# Antibody variants against a nucleotide pyrophosphohydrolase

Target, a nucleotide pyrophosphohydrolase from Flavobacteriales: MDKKKILQLILEERQKQDEKWGEQNHNIYKWLAILGEEVGEVNKAVLEDNYKDVIDELVQIGAVTVAMIESLERNRK

Starting antibody Fv, numbered sequentially along each chain: VH: QVQLQQWGAGLLKPSETLSLTCAVYGGSFKGPADSWIRQPPGKGLEWIGEIFPFGVTFYNPSLKSRVTMSVDTSKNQFSLKVSSVTAADTAVYFCARVQAHGQADDVWGKGTTVTVSS VL: QSVLTQPPSASGTPGQRVSISCSGSSSNIGRFNVWWYQQLPGTAPKLLIFNNNRRPSGVPDRFSGSKSGTSASLAISGLRSEDEADYYCAAQEYDGPYDVFGTGTKVTVL

This is the structural model for those sequences.
């Protein structure tokens, strides 16, 4: 799987999130807590030897990062 | 289906420490943030704080000096302590679990009535 | 500390539309999403609206939310007797990592 395909997976997940939940806005502390939870899910998937879940949770980290940047840019002062 | 059950001492004297526990049952519900909310008799809801599974906590600034929350992930439980209670801490206390991924559903306990004698 | 202000009460007859305002500031509603909770008498609150205008599964479409500037609104169309409850808005705060509830609105069905 090449870089372009990986970035497309992250984009697709962000699009699904917007369709399902709408615009996400959180303060920076809440965003960091959300991101930390996704890292924990990767660790859990690795410990459970579940390779597909590892990739899925890494895509979630990418999606959270994109949503976090979008949210912080909307709230820039 | 996810359910929350909560327990703890319901009658306290001034200066004692309130201690409540909430257990999460059922399902594979991913809800990294656990919260406590209280409601004094005849009054509105007051957010107390929330805790994430890795121990990051956020507290209501008016209560922060007296409040501690903890999580025990091995038991799927989270807890609240409020030190140095007074009559002003008399309320129904609710626990809640919220999905961190922006899902709409949250799950609430039925509430625990806490009375602090005058 | 921030406060989200709601009218203390609202009323209507069955079938009417009732709206509840939630007034905040640029440090909360102006930046972050609004959540609405319904609390039936003697029960725990229930999530009614999330992310300003989204309904959880099982919430009737006669409940709707909107947000403009530093204010939000919950609307109940086709008012029914089971809608008699307390309603609370909620939002995150920018100046600290905490949430705030609105002051609450008691809806009475006449």
């Amino acid at each position: 799987m090449d870089k372009k395909k990986i970035l497309q997976l992250i984009l697709e997940e962000r699009q699904k999130q917007d369709e399902k939940w709408g615009e996400q806005n959180h303060n920076i502390y809440k965003w960091l807590a959300i991101l930390g939870e996704e890292v924990g899910e990767v660790n859990k998937a690795v410990l459970e030897d579940n390779y597909k879940d590892v990739i899925d949770e890494l895509v979630q980290i990418g999606a959270v990062t994109v949503a976090m940047i979008e949210s912080l840019e909307r709230n820039r002062k | 289906q996810v359910q929350l059950q909560q327990w703890g001492a319901g009658l306290l004297k001034p200066s004692e420490t309130l201690s409540l526990t909430c257990a999460v049952y059922g399902g594979s519900f991913k809800g990294p943030a656990d919260s406590w909310i209280r409601q004094p008799p005849g009054k509105g809801l007051e957010w107390i704080g929330e805790i994430f599974p890795f121990g990051v906590t956020f507290y209501n600034p008016s209560l922060k000096s007296r409040v501690t929350m903890s999580v025990d992930t091995s038991k799927n439980q989270f807890s609240l302590k409020v030190s140095s209670v007074t009559a002003a801490d008399t309320a129904v206390y609710f626990c809640a679990r919220v999905q961190a991924h922006g899902q709409a559903d949250d799950v609430w306990g039925k509430g625990t009535t806490v009375t602090v004698s005058s | 500390q921030s406060v989200l202000t709601q009218p203390p009460s609202a009323s209507g007859t069955p079938g009417q539309r009732v709206s509840i305002s939630c007034s905040g500031s640029s440090s909360n509603i102006g930046r972050f999403n609004v959540w609405w909770y319904q609390q039936l008498p003697g029960t725990a609150p229930k999530l009614l609206i999330f992310n300003n205008n989204r309904r959880p599964s099982g919430v009737p479409d006669r409940f709707s939310g909107s947000k403009s500037g530093t204010s939000a609104s919950l609307a109940i169309s086709g008012l029914r007797s089971e809608d008699e409850a307390d309603y609370y808005c909620a939002a995150q705060e920018y100046d600290g990592p905490y949430d705030v509830f609105g002051t609450g609105t008691k809806v009475t069905v006449l």

All structures and binding changes described here came from a computational model assessing predicted interfaces, and none was measured.

## CDR-H2 and the helix from target Y29 to E41

The first step was VH F54R in CDR-H2, and the prediction was that, should it be made, recognition of the target would improve. The phenylalanine had rested against target E37 and G40. Arginine kept those contacts, formed salt bridges with target E37 and E41, and hydrogen-bonded to the backbone of G40, while its own backbone bonded to E37. Elsewhere, VH F52 gained contact with target E37, and VL Y94 made a backbone hydrogen bond to target N27.

A long, positive side chain probably suited this acidic patch because it could both cover the surface and pair with its charges. The mutation was carried forward.

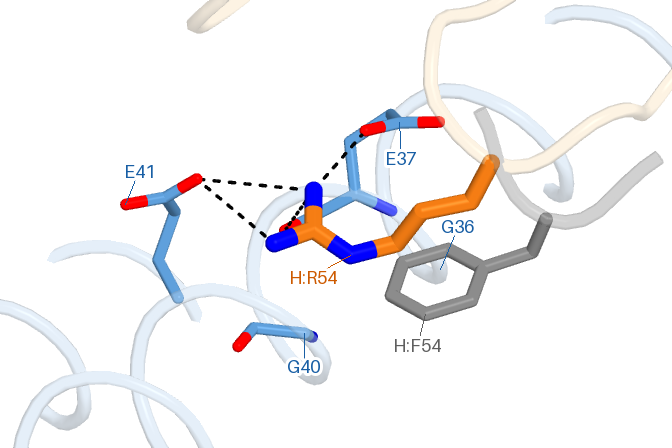
VH F54R is shown beside target G36, E37, G40 and E41, with the old side chain in gray, the new one in orange and the target's residues in blue. Throughout, dashed lines are the polar contacts of just the one model drawn; the text counts only contacts that most of the models share.

In the VH V56L variant, also in CDR-H2, the predicted interaction with the target was weakened relative to the best design so far. Valine and leucine both lay against target A33, so the extra carbon reached no new partner, and the bond from VL Y94 to target N27 was lost. The shorter side chain may have fitted more comfortably against the helix, and valine stayed.

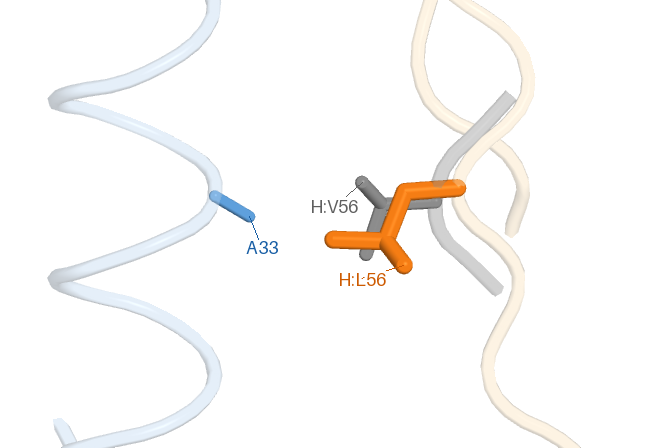
VH V56L is shown beside target A33.

## CDR-L1, CDR-H3 and the stretch from target W21 to N27

With the best design so far as the baseline, VL F32M in CDR-L1 raised the predicted affinity. Phenylalanine had touched target N25, H26 and N27, whereas methionine touched only N25 and H26. The gains lay elsewhere: VH H101 gained contact with target W21 and V64, and VL Q92 added a hydrogen bond to target N27. Against these, VH F58 left target K30, and VL Y94 lost its bond to target N27.

A flexible side chain may have let the surrounding loops settle better than a rigid ring had. Methionine was carried forward alongside VH R54.

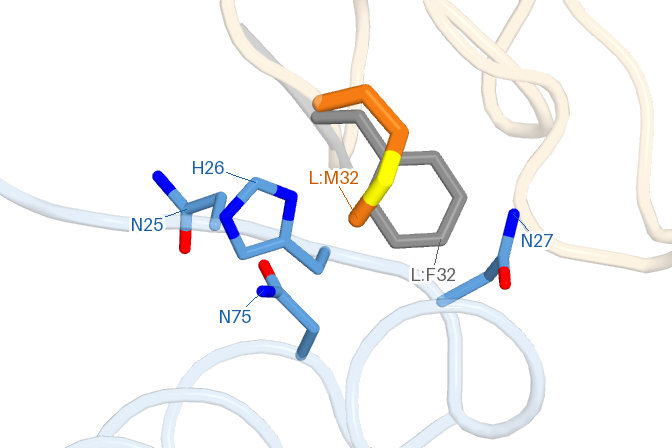
VL F32M is shown with target N25, H26, N27 and N75.

VH G102T, in CDR-H3, gave an antibody expected to bind about as well as the best design so far. Glycine had made no lasting contact, and threonine reached target W21. VL M32 also picked up target N27, but VH H101 lost target W21 and VL R54 lost target G22. The gains and losses appeared to cancel, and glycine was kept.

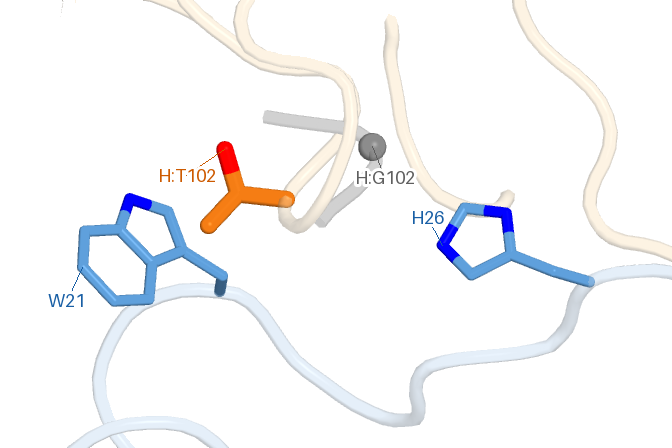
VH G102T is shown with target W21 and H26.

When VH Q103M was introduced into CDR-H3 of the best design so far, modelled binding was left essentially unchanged. Glutamine had only grazed target W21, and methionine merely brushed target H26 and K30. Neither side chain seemed engaged enough for its polarity to matter, and glutamine remained.

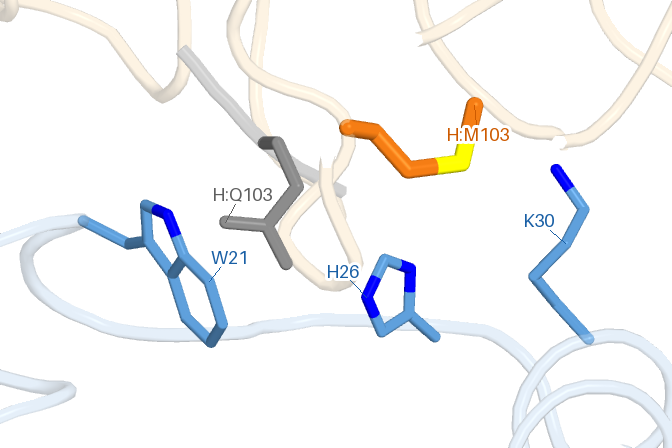
VH Q103M is shown with target W21, H26 and K30.

The computed verdict on VL N33F, in CDR-L1, was reduced binding. Asparagine had hydrogen-bonded to target N25 and to the backbone of target E23. Phenylalanine lay across target E23, Q24 and N25, but its ring could not make those bonds.

VL R31 and VL N51 formed new hydrogen bonds to the same loop, while the links from VH F52 to target K30 and VH H101 to target V64 were lost, along with a backbone bond from VL R31 to target N75. Nonpolar contact was apparently a poor substitute for the amide on this polar loop, and asparagine stayed.

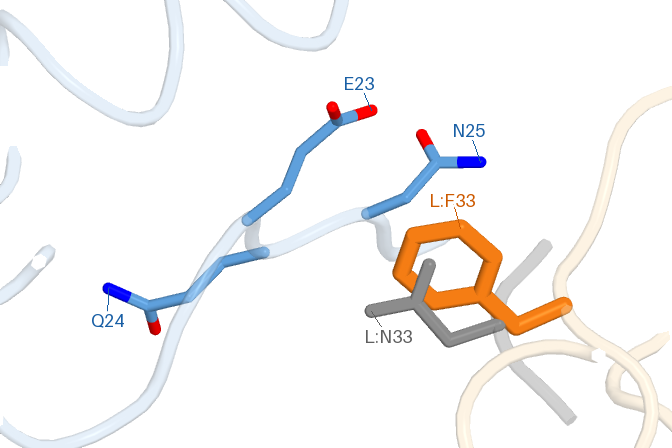
VL N33F is shown against target E23, Q24 and N25.

## CDR-H2, CDR-L2 and CDR-L3

Should VH F52Y be made in CDR-H2, the model indicated, recognition of the target would continue much as before. Phenylalanine had contacted target K30, A33 and E37. Tyrosine retained A33 and E37, VH F58 took up the contact with target K30, and VH H101 lost target V64. The added hydroxyl found no hydrogen-bond partner on the target, suggesting that the shared ring did the work. Phenylalanine was retained.

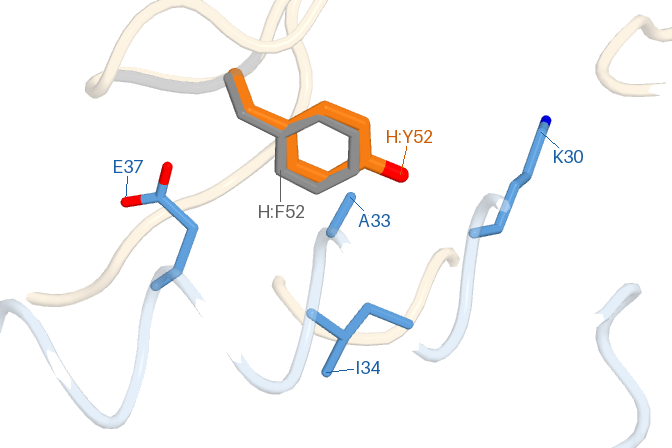
VH F52Y is shown with target K30, A33, I34 and E37.

In the VL N51F variant, the modelled interaction was weaker than in the best design so far. This CDR-L2 asparagine had hydrogen-bonded to the backbone of target W21, whereas phenylalanine simply leaned on target W21 and Q24. The salt bridge between VH K30 and target E57 also disappeared, as did the contacts of VH H101 with target V64 and VL R54 with target G22. As at VL 33, a small amide seemed to suit the target's backbone better than a bulky ring, and the mutation was dropped.

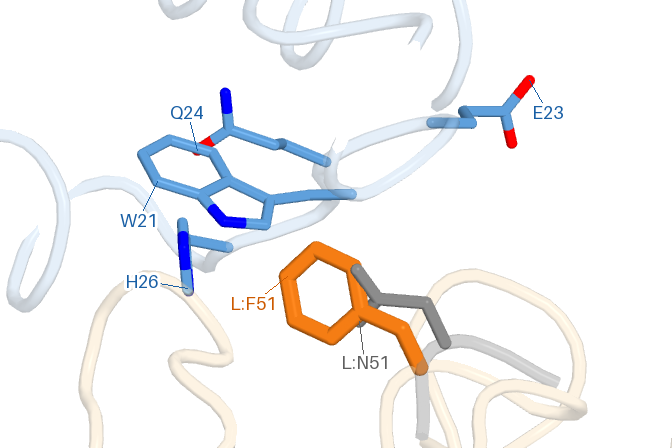
VL N51F is shown with target W21, E23, Q24 and H26.

Against the best design so far, VL Q92E in CDR-L3 kept predicted affinity near baseline. Glutamate preserved the glutamine's hydrogen bonds to target H26 and N27 and added a salt bridge with target K30. A charged group gives up favorable interactions with water on entering an interface, which may have offset the new pairing. Glutamine was kept.

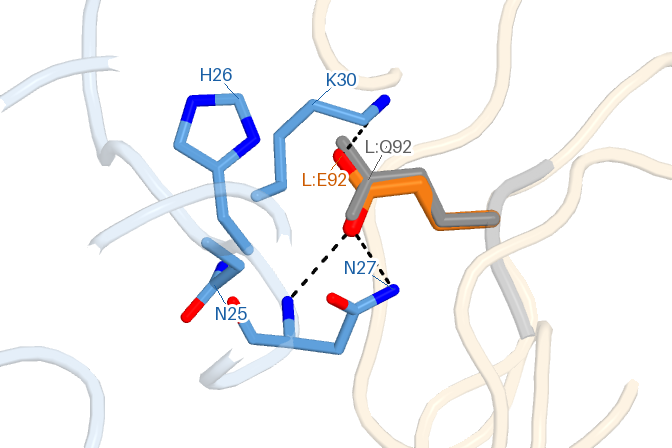
VL Q92E is shown with target N25, H26, N27 and K30.

VH F58V, in CDR-H2, produced an antibody predicted to bind the target far worse. The phenylalanine ring had sat against target Y29 and A33, while valine made no sustained contact at all. VH R54 also lost its salt bridge with target E41, and VH H101 lost target V64. Valine was hydrophobic but apparently too short to reach the helix, and the ring may also have steadied the wider interface. Phenylalanine stayed.

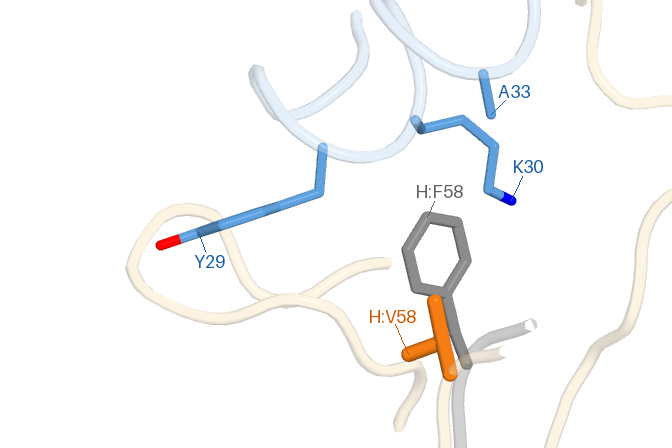
VH F58V is shown with target Y29, K30 and A33.

## The VL contacts from target E19 to N25

When VL N33D was introduced into the best design so far, predicted binding was greatly weakened. Aspartate still hydrogen-bonded to target N25, but it lost the bond to the backbone of target E23 and placed a negative charge near that glutamate. Because aspartate and asparagine are almost the same size, the likely causes were charge repulsion and the loss of the amide's hydrogen-bond donor. The mutation was set aside.

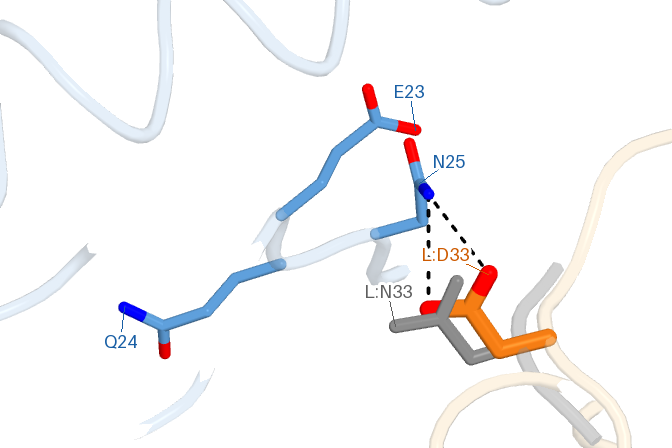
VL N33D is shown against target E23, Q24 and N25.

The model's verdict on VL R54K, in CDR-L2, was essentially unchanged binding. Arginine had hydrogen-bonded to the backbones of target E19 and W21 and had lain against W21 and G22. Lysine kept only the contact with W21, and VH H101 lost target V64. The arginine's hydrogen bonds therefore seemed to contribute little, perhaps because water could replace them. Arginine remained in place.

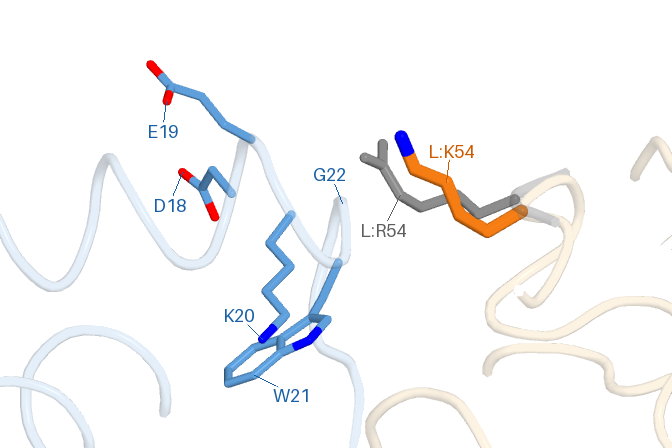
VL R54K is shown with target D18, E19, K20, W21 and G22.

Should VL N33L be made, recognition of the target was expected to deteriorate. Leucine touched target E23 and N25 without the asparagine's hydrogen bonds, and the surrounding contacts shifted as they had with phenylalanine. The aromatic, acidic and aliphatic replacements all lacked the side-chain bond to the target E23 backbone, which pointed to a need for a neutral hydrogen-bond donor here. Asparagine was again kept.

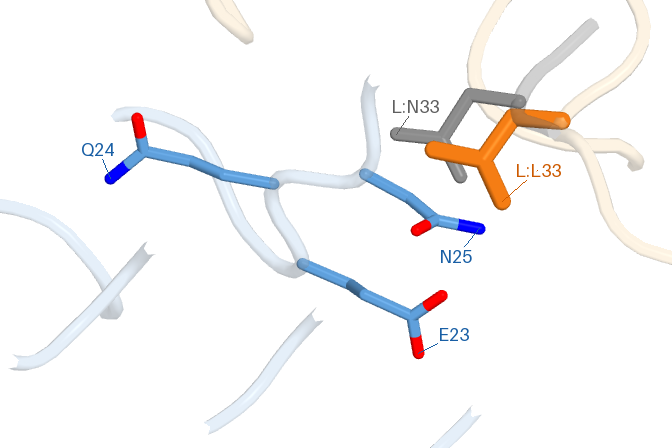
VL N33L is shown against target E23, Q24 and N25.

## CDR-H3 and the surface around target W21

In the VH H101M variant, the predicted interaction with the target was strengthened. This CDR-H3 histidine had contacted target W21, I34 and V64, with a backbone hydrogen bond to target H26. Methionine preserved all of these and also reached target Q17, Q24 and W31, while VH F58 regained target K30.

The target's tryptophans, isoleucine and valine made this a largely nonpolar pocket, which a flexible thioether probably filled better than a polar ring. Methionine was carried forward with VH R54 and VL M32.

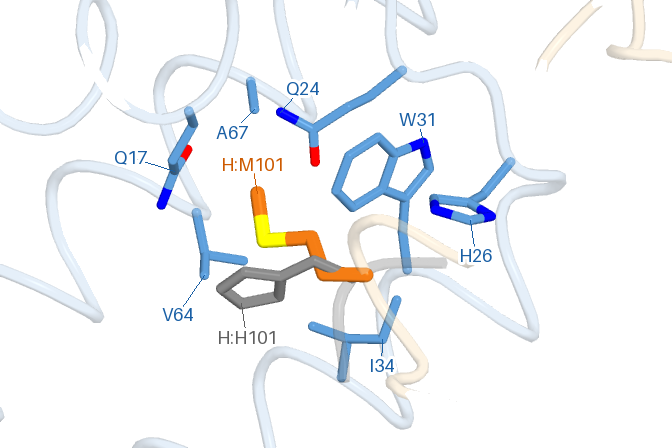
VH H101M is shown among target Q17, Q24, H26, W31, I34, V64 and A67.

With this new best design so far as the baseline, VH G102T lowered the computed affinity. Glycine and threonine both only skimmed target W21. However, VH Q99 and VH M101 lost their contacts with that tryptophan, and VH M101 lost its backbone bond to target H26. The same mutation had been neutral beside histidine, when threonine gained a W21 contact as its neighbor lost one. Here it seemed to disturb the loop without that compensation, and glycine stayed.

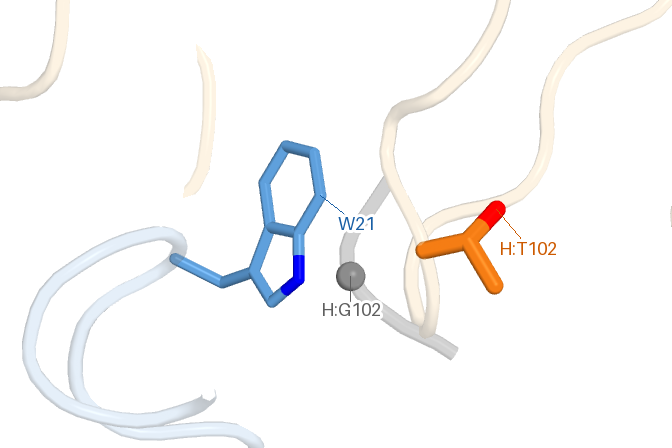
VH G102T is shown beside target W21.

VH Q99W, also in CDR-H3, made the antibody bind worse in the model. Glutamine had rested against target W21, but the larger tryptophan found no stable contact. Target H26 lost both its bond to the VH M101 backbone and its contact with VH Q103, although VL R54 gained a hydrogen bond to the target W21 backbone. The bulky ring may have shifted CDR-H3, and it was not adopted.

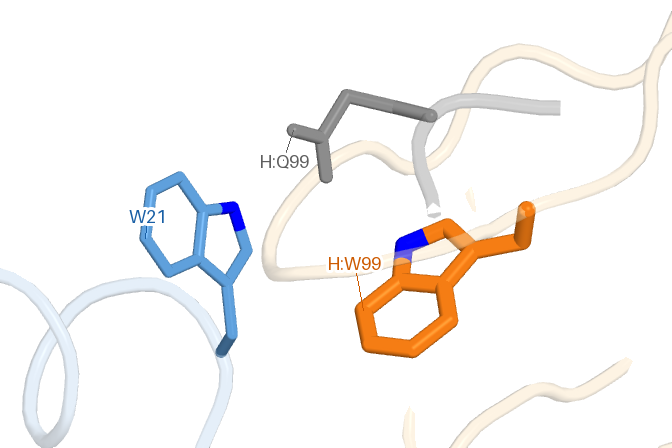
VH Q99W is shown beside target W21, with the old binder laid onto the new pose.

## CDR-L1, CDR-L3 and the target's C-terminal end

When VL R31T was introduced into CDR-L1 of the best design so far, predicted binding stayed about the same. Arginine had touched target N75 and K77 and hydrogen-bonded to the N75 backbone. Threonine kept the contact with N75 and the bond made by its own backbone, but it did not reach K77, which also lost its salt bridge with VL D95. The long side chain appeared dispensable, though with nothing gained, arginine was kept.

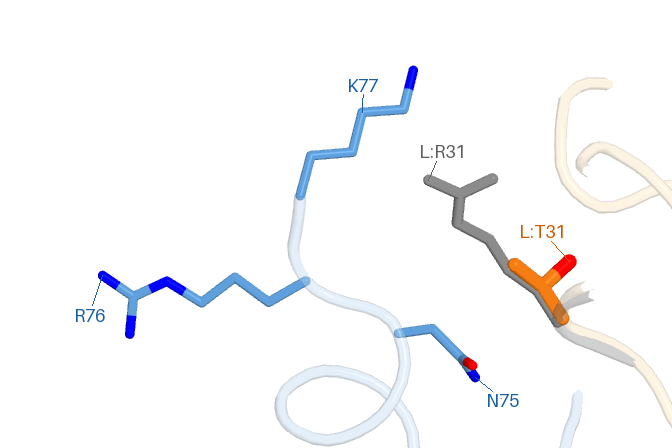
VL R31T is shown with target N75, R76 and K77.

The computed verdict on VL D95T, in CDR-L3, was essentially unchanged binding. Aspartate had formed a salt bridge with target K77, whereas threonine made only glancing contact with target Y29, and VL R31 also left target K77. Terminal lysines are often mobile and exposed to water, which could explain why this pairing counted for little. Aspartate remained.

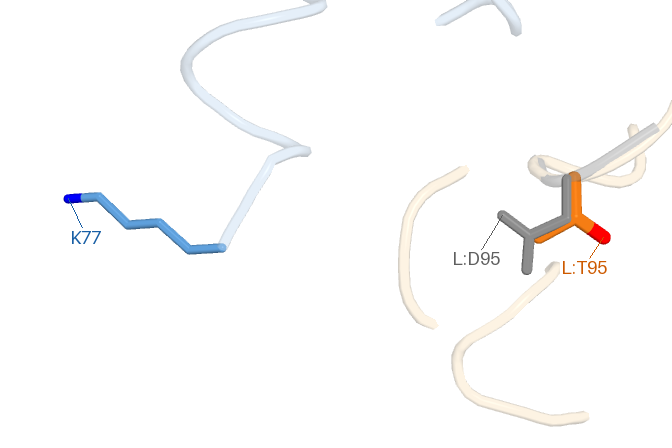
VL D95T is shown beside target K77.

## The whole interface

The best design overall was VH F54R + VH H101M + VL F32M, which was predicted to bind far better than the starting antibody.

Its sequence was: VH: QVQLQQWGAGLLKPSETLSLTCAVYGGSFKGPADSWIRQPPGKGLEWIGEIFPRGVTFYNPSLKSRVTMSVDTSKNQFSLKVSSVTAADTAVYFCARVQAMGQADDVWGKGTTVTVSS VL: QSVLTQPPSASGTPGQRVSISCSGSSSNIGRMNVWWYQQLPGTAPKLLIFNNNRRPSGVPDRFSGSKSGTSASLAISGLRSEDEADYYCAAQEYDGPYDVFGTGTKVTVL

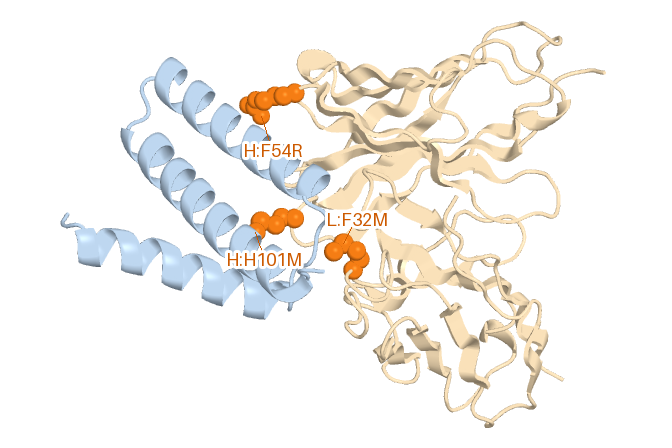
The whole final complex is shown with the target in pale blue, the binder in pale orange and the side chains that differ from the start as orange spheres.

Along the target's helix, the predictions favored a long, positive side chain at VH 54 to meet target E37 and E41, and an aromatic ring at VH 58 to reach target Y29 and A33. Phenylalanine and tyrosine served about equally at VH 52, and valine was preferred to leucine at VH 56. In CDR-H3, they favored a flexible, nonpolar methionine at VH 101 for the pocket lined by target W21, W31, I34 and V64, supported by glycine at VH 102 and glutamine at VH 99.

Along the target's polar loop, the predictions favored methionine over phenylalanine at VL 32, and small, neutral amides at VL 33 and VL 51 to bond with the target's backbone. VH 103 and VL 31, 54, 92 and 95 each tolerated the replacement tried.

The changes to avoid, by these predictions, were added bulk around VH 101, hydrophobic replacements for the VL asparagines at 33 and 51 and, above all, a short side chain at VH 58 or a negative charge at VL 33 beside target E23.